Student: The binder covers a surface of histidine triad nucleotide-binding protein where loops and helices mix acidic and hydrophobic side chains.

The target is: MSVEEREFCVFCAIAAGDLPADIVSRSDDVLAFRDLAPKAPTHILLIPTEHYANAAELACARPATAAQLISMAASIAAEEGVGDGYRLIFNTGEKGGQTVFHAHLHLLAGRGMPGF

The starting 94-residue minibinder is: MKFLKKLRMILNGVEYNVEAYEEGNYIIFLVRGRLTVFKLLYDKIKDEVIILVPEEGPVPPEELDYSNSIVVKVSAETFLKYLKKHGAIIEEVQ

Structure prediction before any mutation:
């Protein structure tokens, strides 16, 4: 096995503990931290500690970890007092609004959000 | 923004083209690798680095903004420690 040369990933750096974040919850496989430019009163990012480009790749390779992103988000929503209403979003690909190509789940809550 | 210089950075064995600019109290580094583009804002007053990843499709690096970006704020000391851990080599380019 060879570790291929990899470009900088800010989420990998956070998961490794090399760069700081406002950590909300952590397991061996998942990390949750607050977004520094929140779009809602509760805006938390949840990531696998391993690097996968998007949610589909994560779910194919590590289905238990993909499920844990969602279950941890639900637990955090309860702890944040927003268990009665929150939105979970994965953006996939540049055209889908993804800007960091490390799978991440947005937990947004604490304000009304229009349906689609 | 006022252009300062071009740099070449090797980080974790990967080469990046870097353009440095000055605006107000910030030195702004626009960093472009093969697949990754990001911005480092060095706050000269607070001695802190802000790391931004672009959210939008292809735009000139100087027009990137960080709305919807993932933002990390870190002391310059901690960021230099990260760079050293990952074997950073930085050279001025003409």
């Amino acid at each position: 096995m060879s570790v291929e040369e990899r470009e900088f990933c800010v989420f990998c750096a956070i998961a490794a503990g090399d760069l700081p974040a406002d950590i909300v919850s952590r397991s061996d496989d998942v990390l949750a931290f607050r977004d520094l430019a929140p779009k809602a009163p509760t805006h938390i990012l949840l990531i696998p500690t391993e690097h996968y480009a998007n949610a589909a790749e994560l779910a194919c390779a590590r289905p238990a970890t993909a499920a844990q992103l969602i279950s941890m988000a639900a637990s955090i929503a309860a702890e944040e007092g927003v268990g009665d209403g929150y939105r979970l979003i994965f953006n996939t690909g540049e055209k889908g609004g993804q800007t960091v190509f490390h799978a991440h789940l947005h937990l947004l809550a604490g304000r009304g959000m229009p349906g689609f | 923004m006022k252009f300062l210089k071009k740099l070449r950075m090797i980080l974790n064995g990967v080469e990046y083209n870097v353009e440095a600019y000055e605006e107000g109290n910030y030195i702004i580094f626009l960093v472009r690798g093969r697949l990754t583009v990001f911005k480092l804002l060095y706050d000269k007053i607070k001695d802190e680095v802000i790391i931004l990843v672009p959210e939008e499709g292809p735009v000139p690096p100087e027009e990137l903004d960080y709305s919807n970006s993932i933002v990390v704020k870190v002391s310059a000391e901690t960021f230099l420690k990260y760079l050293k851990k990952h074997g950073a080599i930085i050279e001025e380019v003409q």

Tutor: All the structures and outcomes we discuss are computed, not measured.

Student: What's the binding verdict on Val14His/Thr36Tyr?

Tutor: Unfavorable: weaker predicted binding. Strand residue His14 adds a hydrogen bond to the target's Glu5 backbone. Loop residue Tyr36 reaches target Phe8, Val100 and Phe101, but gives up threonine's side-chain hydrogen bond to Glu7, which may outweigh the gains.

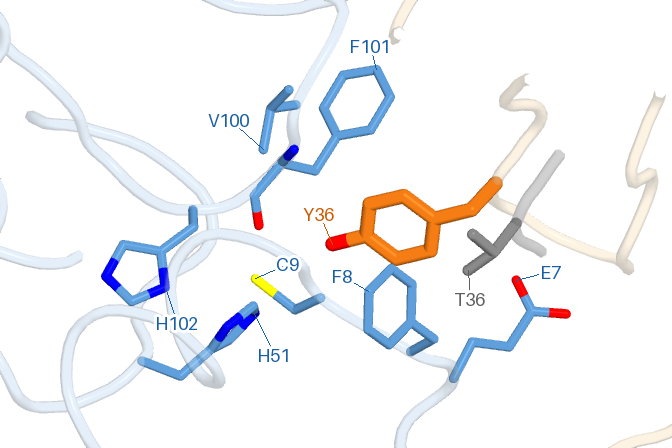
Thr36Tyr near Glu7, Phe8 and Phe101, with the old side chain gray, the new orange and target residues blue. Throughout, dashed lines are the polar contacts of just the one model drawn; a bond that most other predictions lack is treated as absent in the text.

Student: Is Glu56His/Tyr82Trp expected to enhance or reduce affinity?

Tutor: It's expected to reduce it. On the binder's helix, Tyr82 lies against target Phe8, Ala13, Asp18 and Leu19. Tryptophan loses Ala13, perhaps because its larger ring fits less snugly. Loop residue His56 only grazes the target.

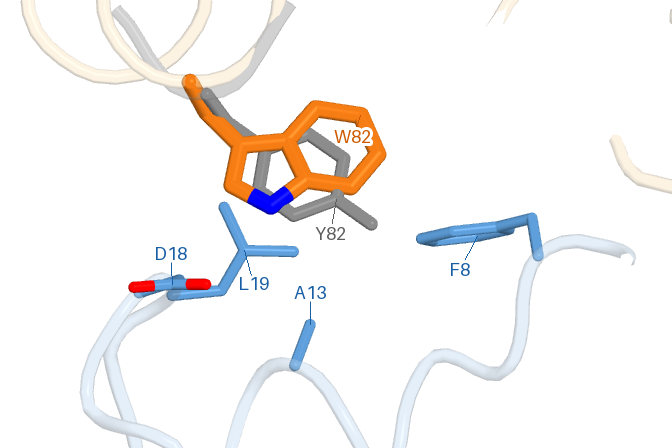
Tyr82Trp with target Phe8, Ala13, Asp18 and Leu19.

Student: Does Arg34Leu/Phe38His loosen the binder's hold?

Tutor: Yes, the predicted hold is reduced. Leu34 keeps the loop's backbone hydrogen bond to target Glu7. Strand residue His38 still meets target Phe8, but binder Ile51 no longer does. A polar ring may suit that hydrophobic neighbor less well.

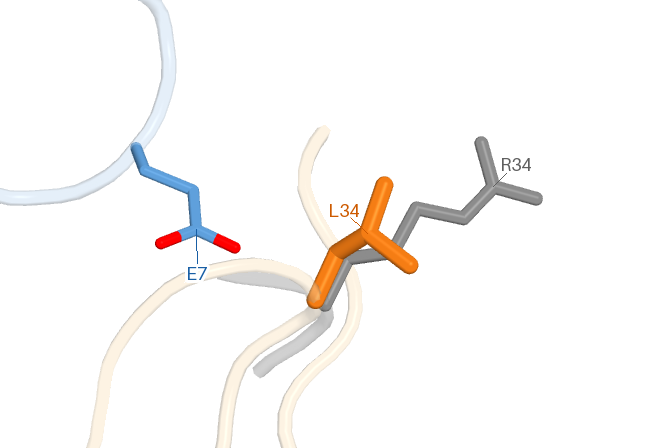
Arg34Leu beside target Glu7.

Student: Is Asn12Tyr/Tyr82Lys harmful or helpful to the complex?

Tutor: Harmful, as modelled. Lys82 forms a salt bridge with target Asp18 but abandons Phe8, Ala13 and Leu19, suggesting that a charge pair cannot replace the ring's broad packing. Binder position 12 stays peripheral.

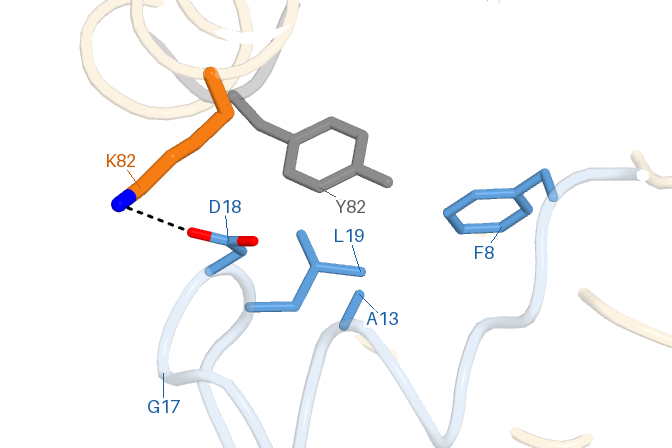
Tyr82Lys with target Phe8, Ala13, Asp18 and Leu19.

Student: Would Leu35Arg/Ser69Asn count as affinity-maturing?

Tutor: No, predicted affinity stays flat. Arg35 loses leucine's packing against target Glu7 while keeping the backbone hydrogen bond. Asn69, like serine, merely brushes target Ala37. The start remains the working design.

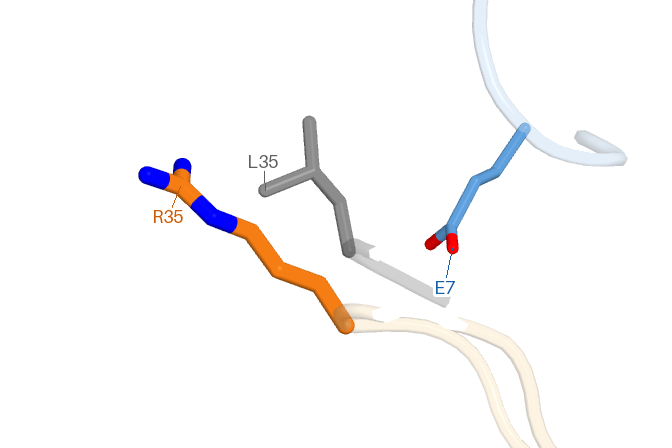
Leu35Arg beside target Glu7.

Student: Relative to the working design, would Val14Asp/Thr36Arg raise or lower binding?

Tutor: Neither, by prediction. Arg36 loses threonine's side-chain bond to target Glu7 but reaches Phe101, while Asp14 gains a hydrogen bond to Glu7's backbone. These changes may cancel.

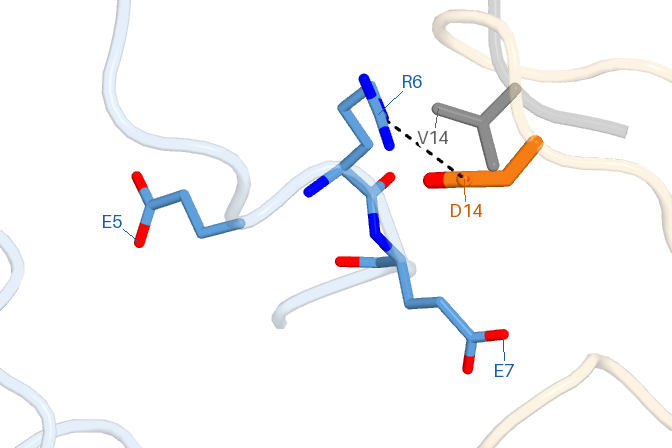
Val14Asp with target Glu5, Arg6 and Glu7.

Student: What's the verdict on Lys73Arg/Phe79Ile?

Tutor: Indifferent: no real change in predicted binding. Both swaps preserve the general chemistry at the rim. Before and after, strand position 73 skims target Pro20 and Leu36, and helix position 79 skims Leu19.

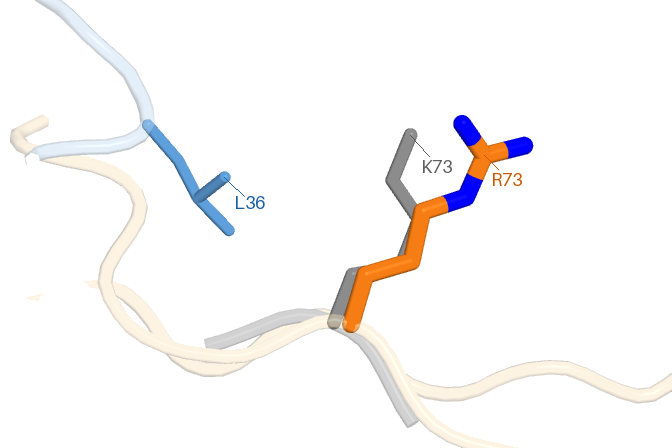
Lys73Arg beside target Leu36.

Student: Should Gly33Asp/Val71Met enhance affinity or reduce it?

Tutor: A reduction is expected. Asp33 puts negative charge near target Glu7, and binder residues 34 to 36 all lose their backbone bonds to that glutamate, plausibly through repulsion. However, strand residue 71 also trades target Leu36 for Val10 and Phe11, so the blame may be shared.

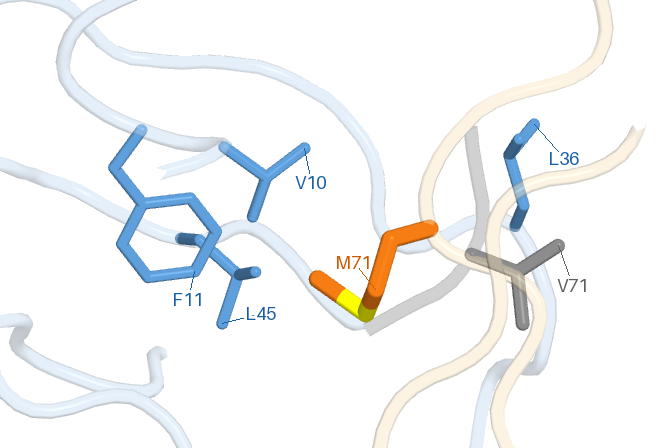
Val71Met with target Val10, Phe11, Leu36 and Leu45.

Student: Does Tyr82Ser/Lys85Leu weaken the hold?

Tutor: Yes, the predicted hold is far weaker. This mutant cannot be placed reliably on the target, so its contacts are unknown. Serine is presumably too small to replace tyrosine's packing, and leucine cannot make lysine's salt bridge to target Asp18.

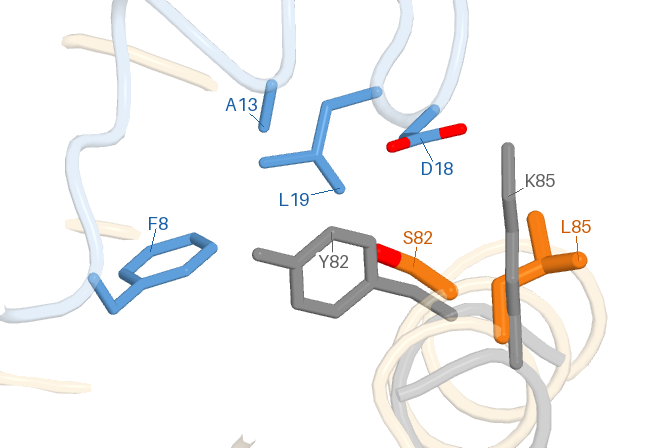
The Tyr82Ser/Lys85Leu site with target Phe8, Ala13, Asp18 and Leu19.

Student: Does Tyr16Val/Leu35Val help or harm the complex?

Tutor: It's predicted to harm it. Strand residue Tyr16 hydrogen-bonds to the target's Phe8 backbone, whereas valine makes no lasting contact. Val35 keeps its backbone bond to target Glu7 but loses the packing. Both side chains may simply lack reach.

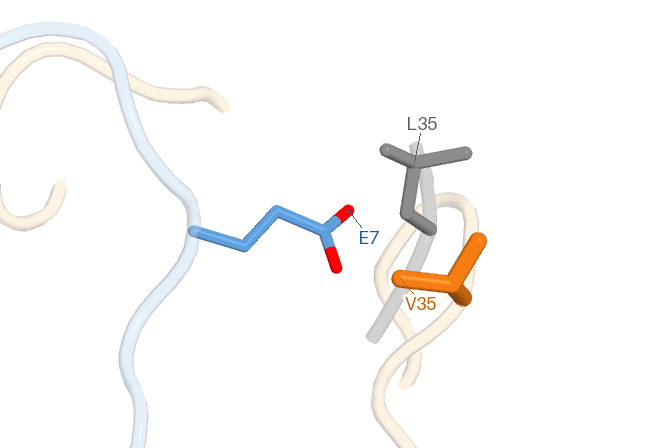
Leu35Val beside target Glu7.

Student: Would Glu55Leu/Ile70Arg mature affinity?

Tutor: No, it erodes predicted affinity. Strand residue Ile70 rests against target Phe11 and Val100. Arginine keeps Phe11 and pairs with target Asp35 but loses Val100, so this spot may prefer a hydrophobic residue. Leu55's new backbone bond to target Thr99 doesn't rescue the mutant.

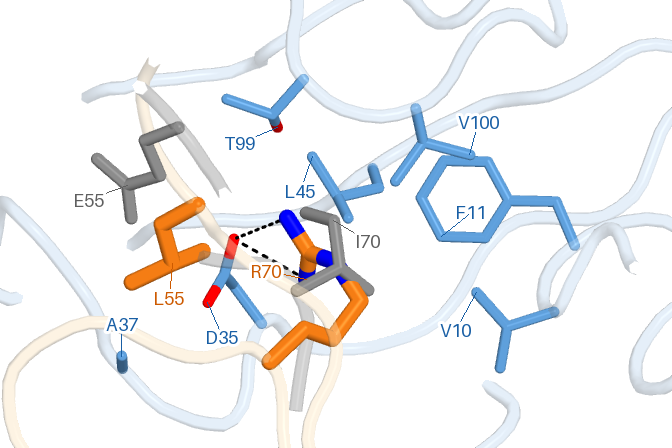
Glu55Leu/Ile70Arg with target Phe11, Asp35, Thr99 and Val100.

Student: Would Arg34Leu/Gly57Asp raise or lower binding?

Tutor: Lower it, the prediction says. Leu34 retains the backbone bond to target Glu7 and adds contact with Val3, while loop position 57 has no stable contact either way. The contacts don't explain this loss.

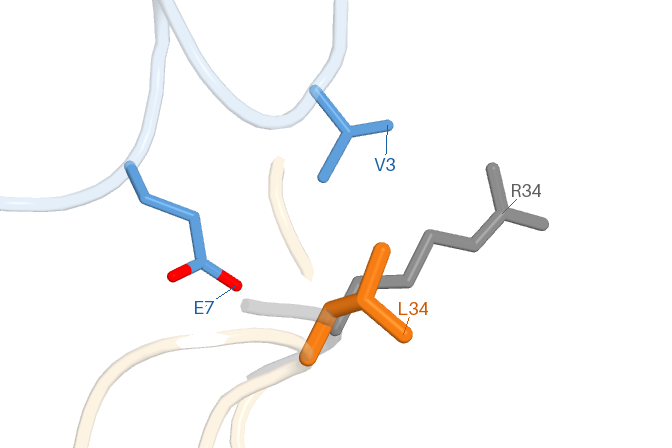
Arg34Leu with target Val3 and Glu7.

Student: And the verdict on Tyr16Lys/Gly33Val?

Tutor: Unfavorable: weaker computed binding. Lys16 forms a salt bridge with target Glu7, and Val33 presses against that glutamate. But the bond to the target's Phe8 backbone disappears, as do the backbone bonds from binder residues 35 and 36 to Glu7. The new contacts appear to disturb a better arrangement.

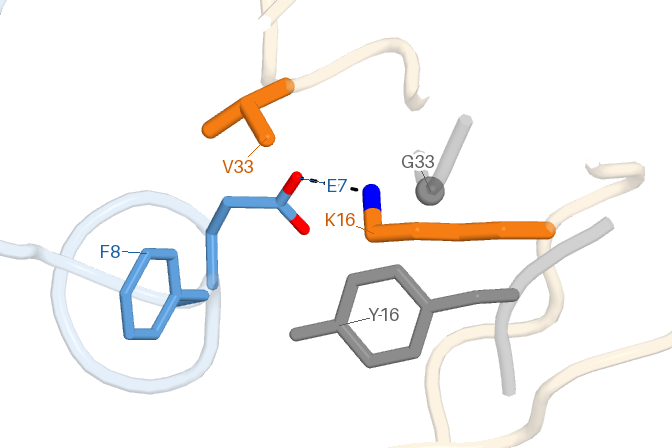
Tyr16Lys/Gly33Val with target Glu7 and Phe8.

Student: Is Val14Glu/Gly57Tyr affinity-enhancing or affinity-reducing?

Tutor: It's expected to be reducing. Tyr57 gains contact with target Ile89 and Leu108. Glu14 still lies against target Arg6 and Glu7, but brings like charge near the latter. Aspartate at 14 appears in a neutral mutant, so any repulsion probably depends on reach or the accompanying swap.

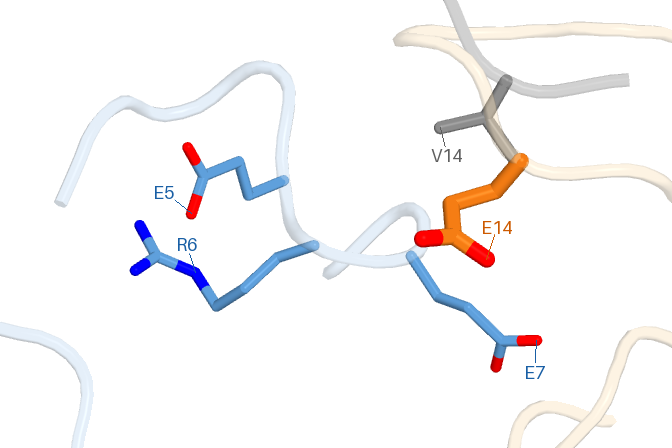
Val14Glu with target Glu5, Arg6 and Glu7.

Student: Does Ile51Val/Glu55Asn reduce the hold?

Tutor: No, the modelled hold is about the same. Shortening strand residue 51 removes its contact with target Phe8, which therefore seems dispensable. Asn55 only lightly touches target Lys39 and Thr99.

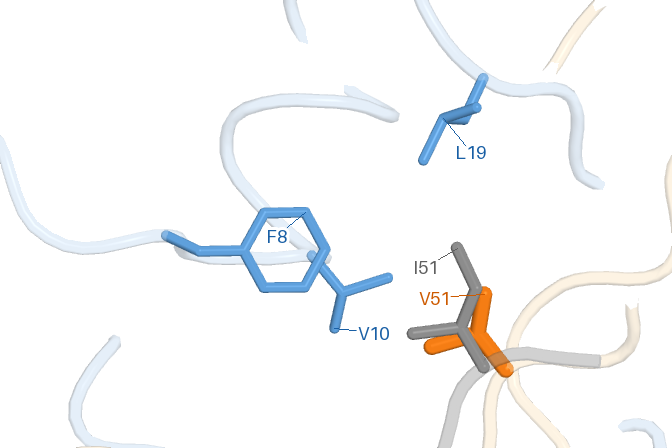
Ile51Val with target Phe8, Val10 and Leu19.

Student: Is Leu35Arg/Glu56Val harmful or helpful?

Tutor: Very helpful, by prediction, and it becomes the working design. Arg35 keeps the backbone bond to target Glu7 without leucine's packing, and Val56 just grazes target Glu94. Those contacts hardly explain so large a gain. Adding a positive charge and removing a negative one may suit this acidic surface, but Leu35Arg is neutral alongside Ser69Asn, and neither swap appears alone.

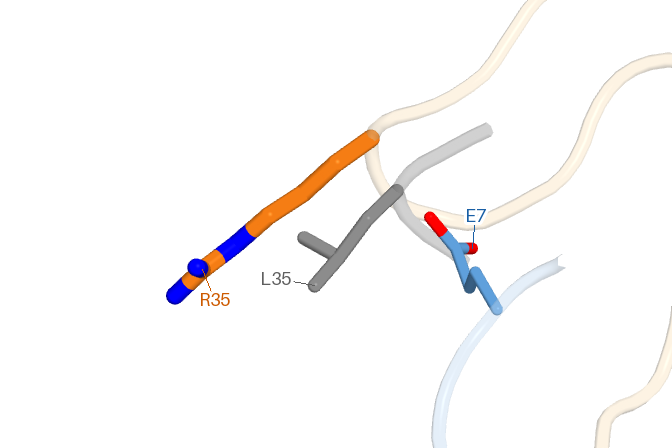
Leu35Arg beside target Glu7.

Student: Would Glu55Lys/Lys85Asn be affinity-maturing?

Tutor: Yes, it matures predicted affinity, and both swaps join the working design. Lys55 rests against target Thr99, as the glutamate it replaces does, while Asn85 gives up the salt bridge to target Asp18. That bridge seems unnecessary here. The gain may come from reversing a loop charge near target acids, though no new contact shows it.

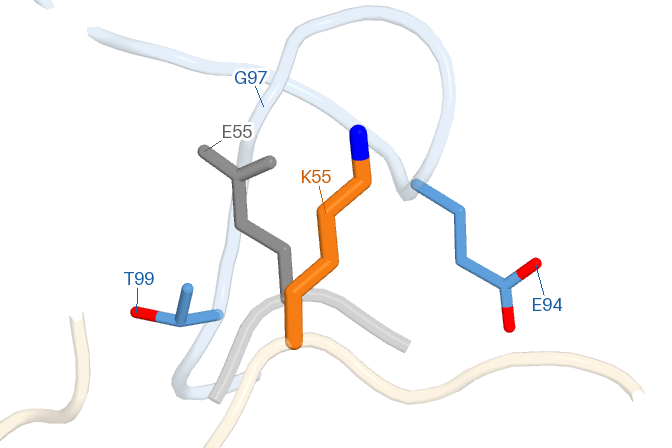
Glu55Lys with target Glu94, Gly97 and Thr99.

Student: Against this working design, would Phe38His/Ile70Lys raise or lower binding?

Tutor: It's predicted to lower it greatly. The binder shifts on the target. Lys70 leaves target Phe11 and Val100 for Asp35, Leu36 and Ala37, while His38 keeps Phe8 and bonds to the target's Val10 backbone. New hydrogen bonds apparently cannot repay making two hydrophobic positions polar.

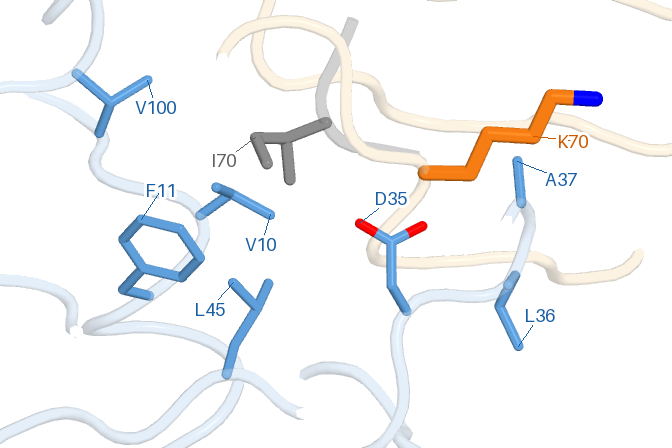
Ile70Lys with target Phe11, Asp35, Leu36, Ala37 and Val100.

Student: Which design comes out best overall?

Tutor: The one carrying Leu35Arg/Glu55Lys/Glu56Val/Lys85Asn. It is predicted to bind far better than the start, with a confidently modelled interface.

Its sequence is: MKFLKKLRMILNGVEYNVEAYEEGNYIIFLVRGRRTVFKLLYDKIKDEVIILVPKVGPVPPEELDYSNSIVVKVSAETFLKYLKNHGAIIEEVQ

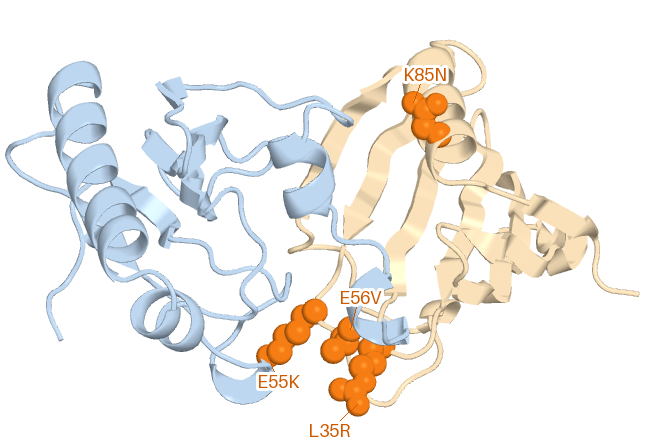
The final complex, with the target pale blue, the binder pale orange and the changed side chains as orange spheres.

Student: So what does this target want from a binder?

Tutor: The predictions favor a loop whose backbone at 34 to 36 hydrogen-bonds to target Glu7, supported by Thr36's hydroxyl, with glycine kept at 33. In the final design, Arg34 and Arg35 also meet target Glu4, the former through a salt bridge. Binder Tyr16 supplies a hydrogen bond to the target's Phe8 backbone.

They also favor hydrophobic packing: Phe38 against target Phe8, Ile70 against Phe11 and Val100, and Tyr82 across Phe8, Ala13, Asp18 and Leu19. Around these, they prefer less acidic binder loops, as with Lys55 and Val56.

They disfavor crowding Glu7, replacing either of those tyrosines, and putting polar residues at 38 or 70, even for a new salt bridge or hydrogen bond. Because the swaps come in pairs, each single-position preference remains an inference.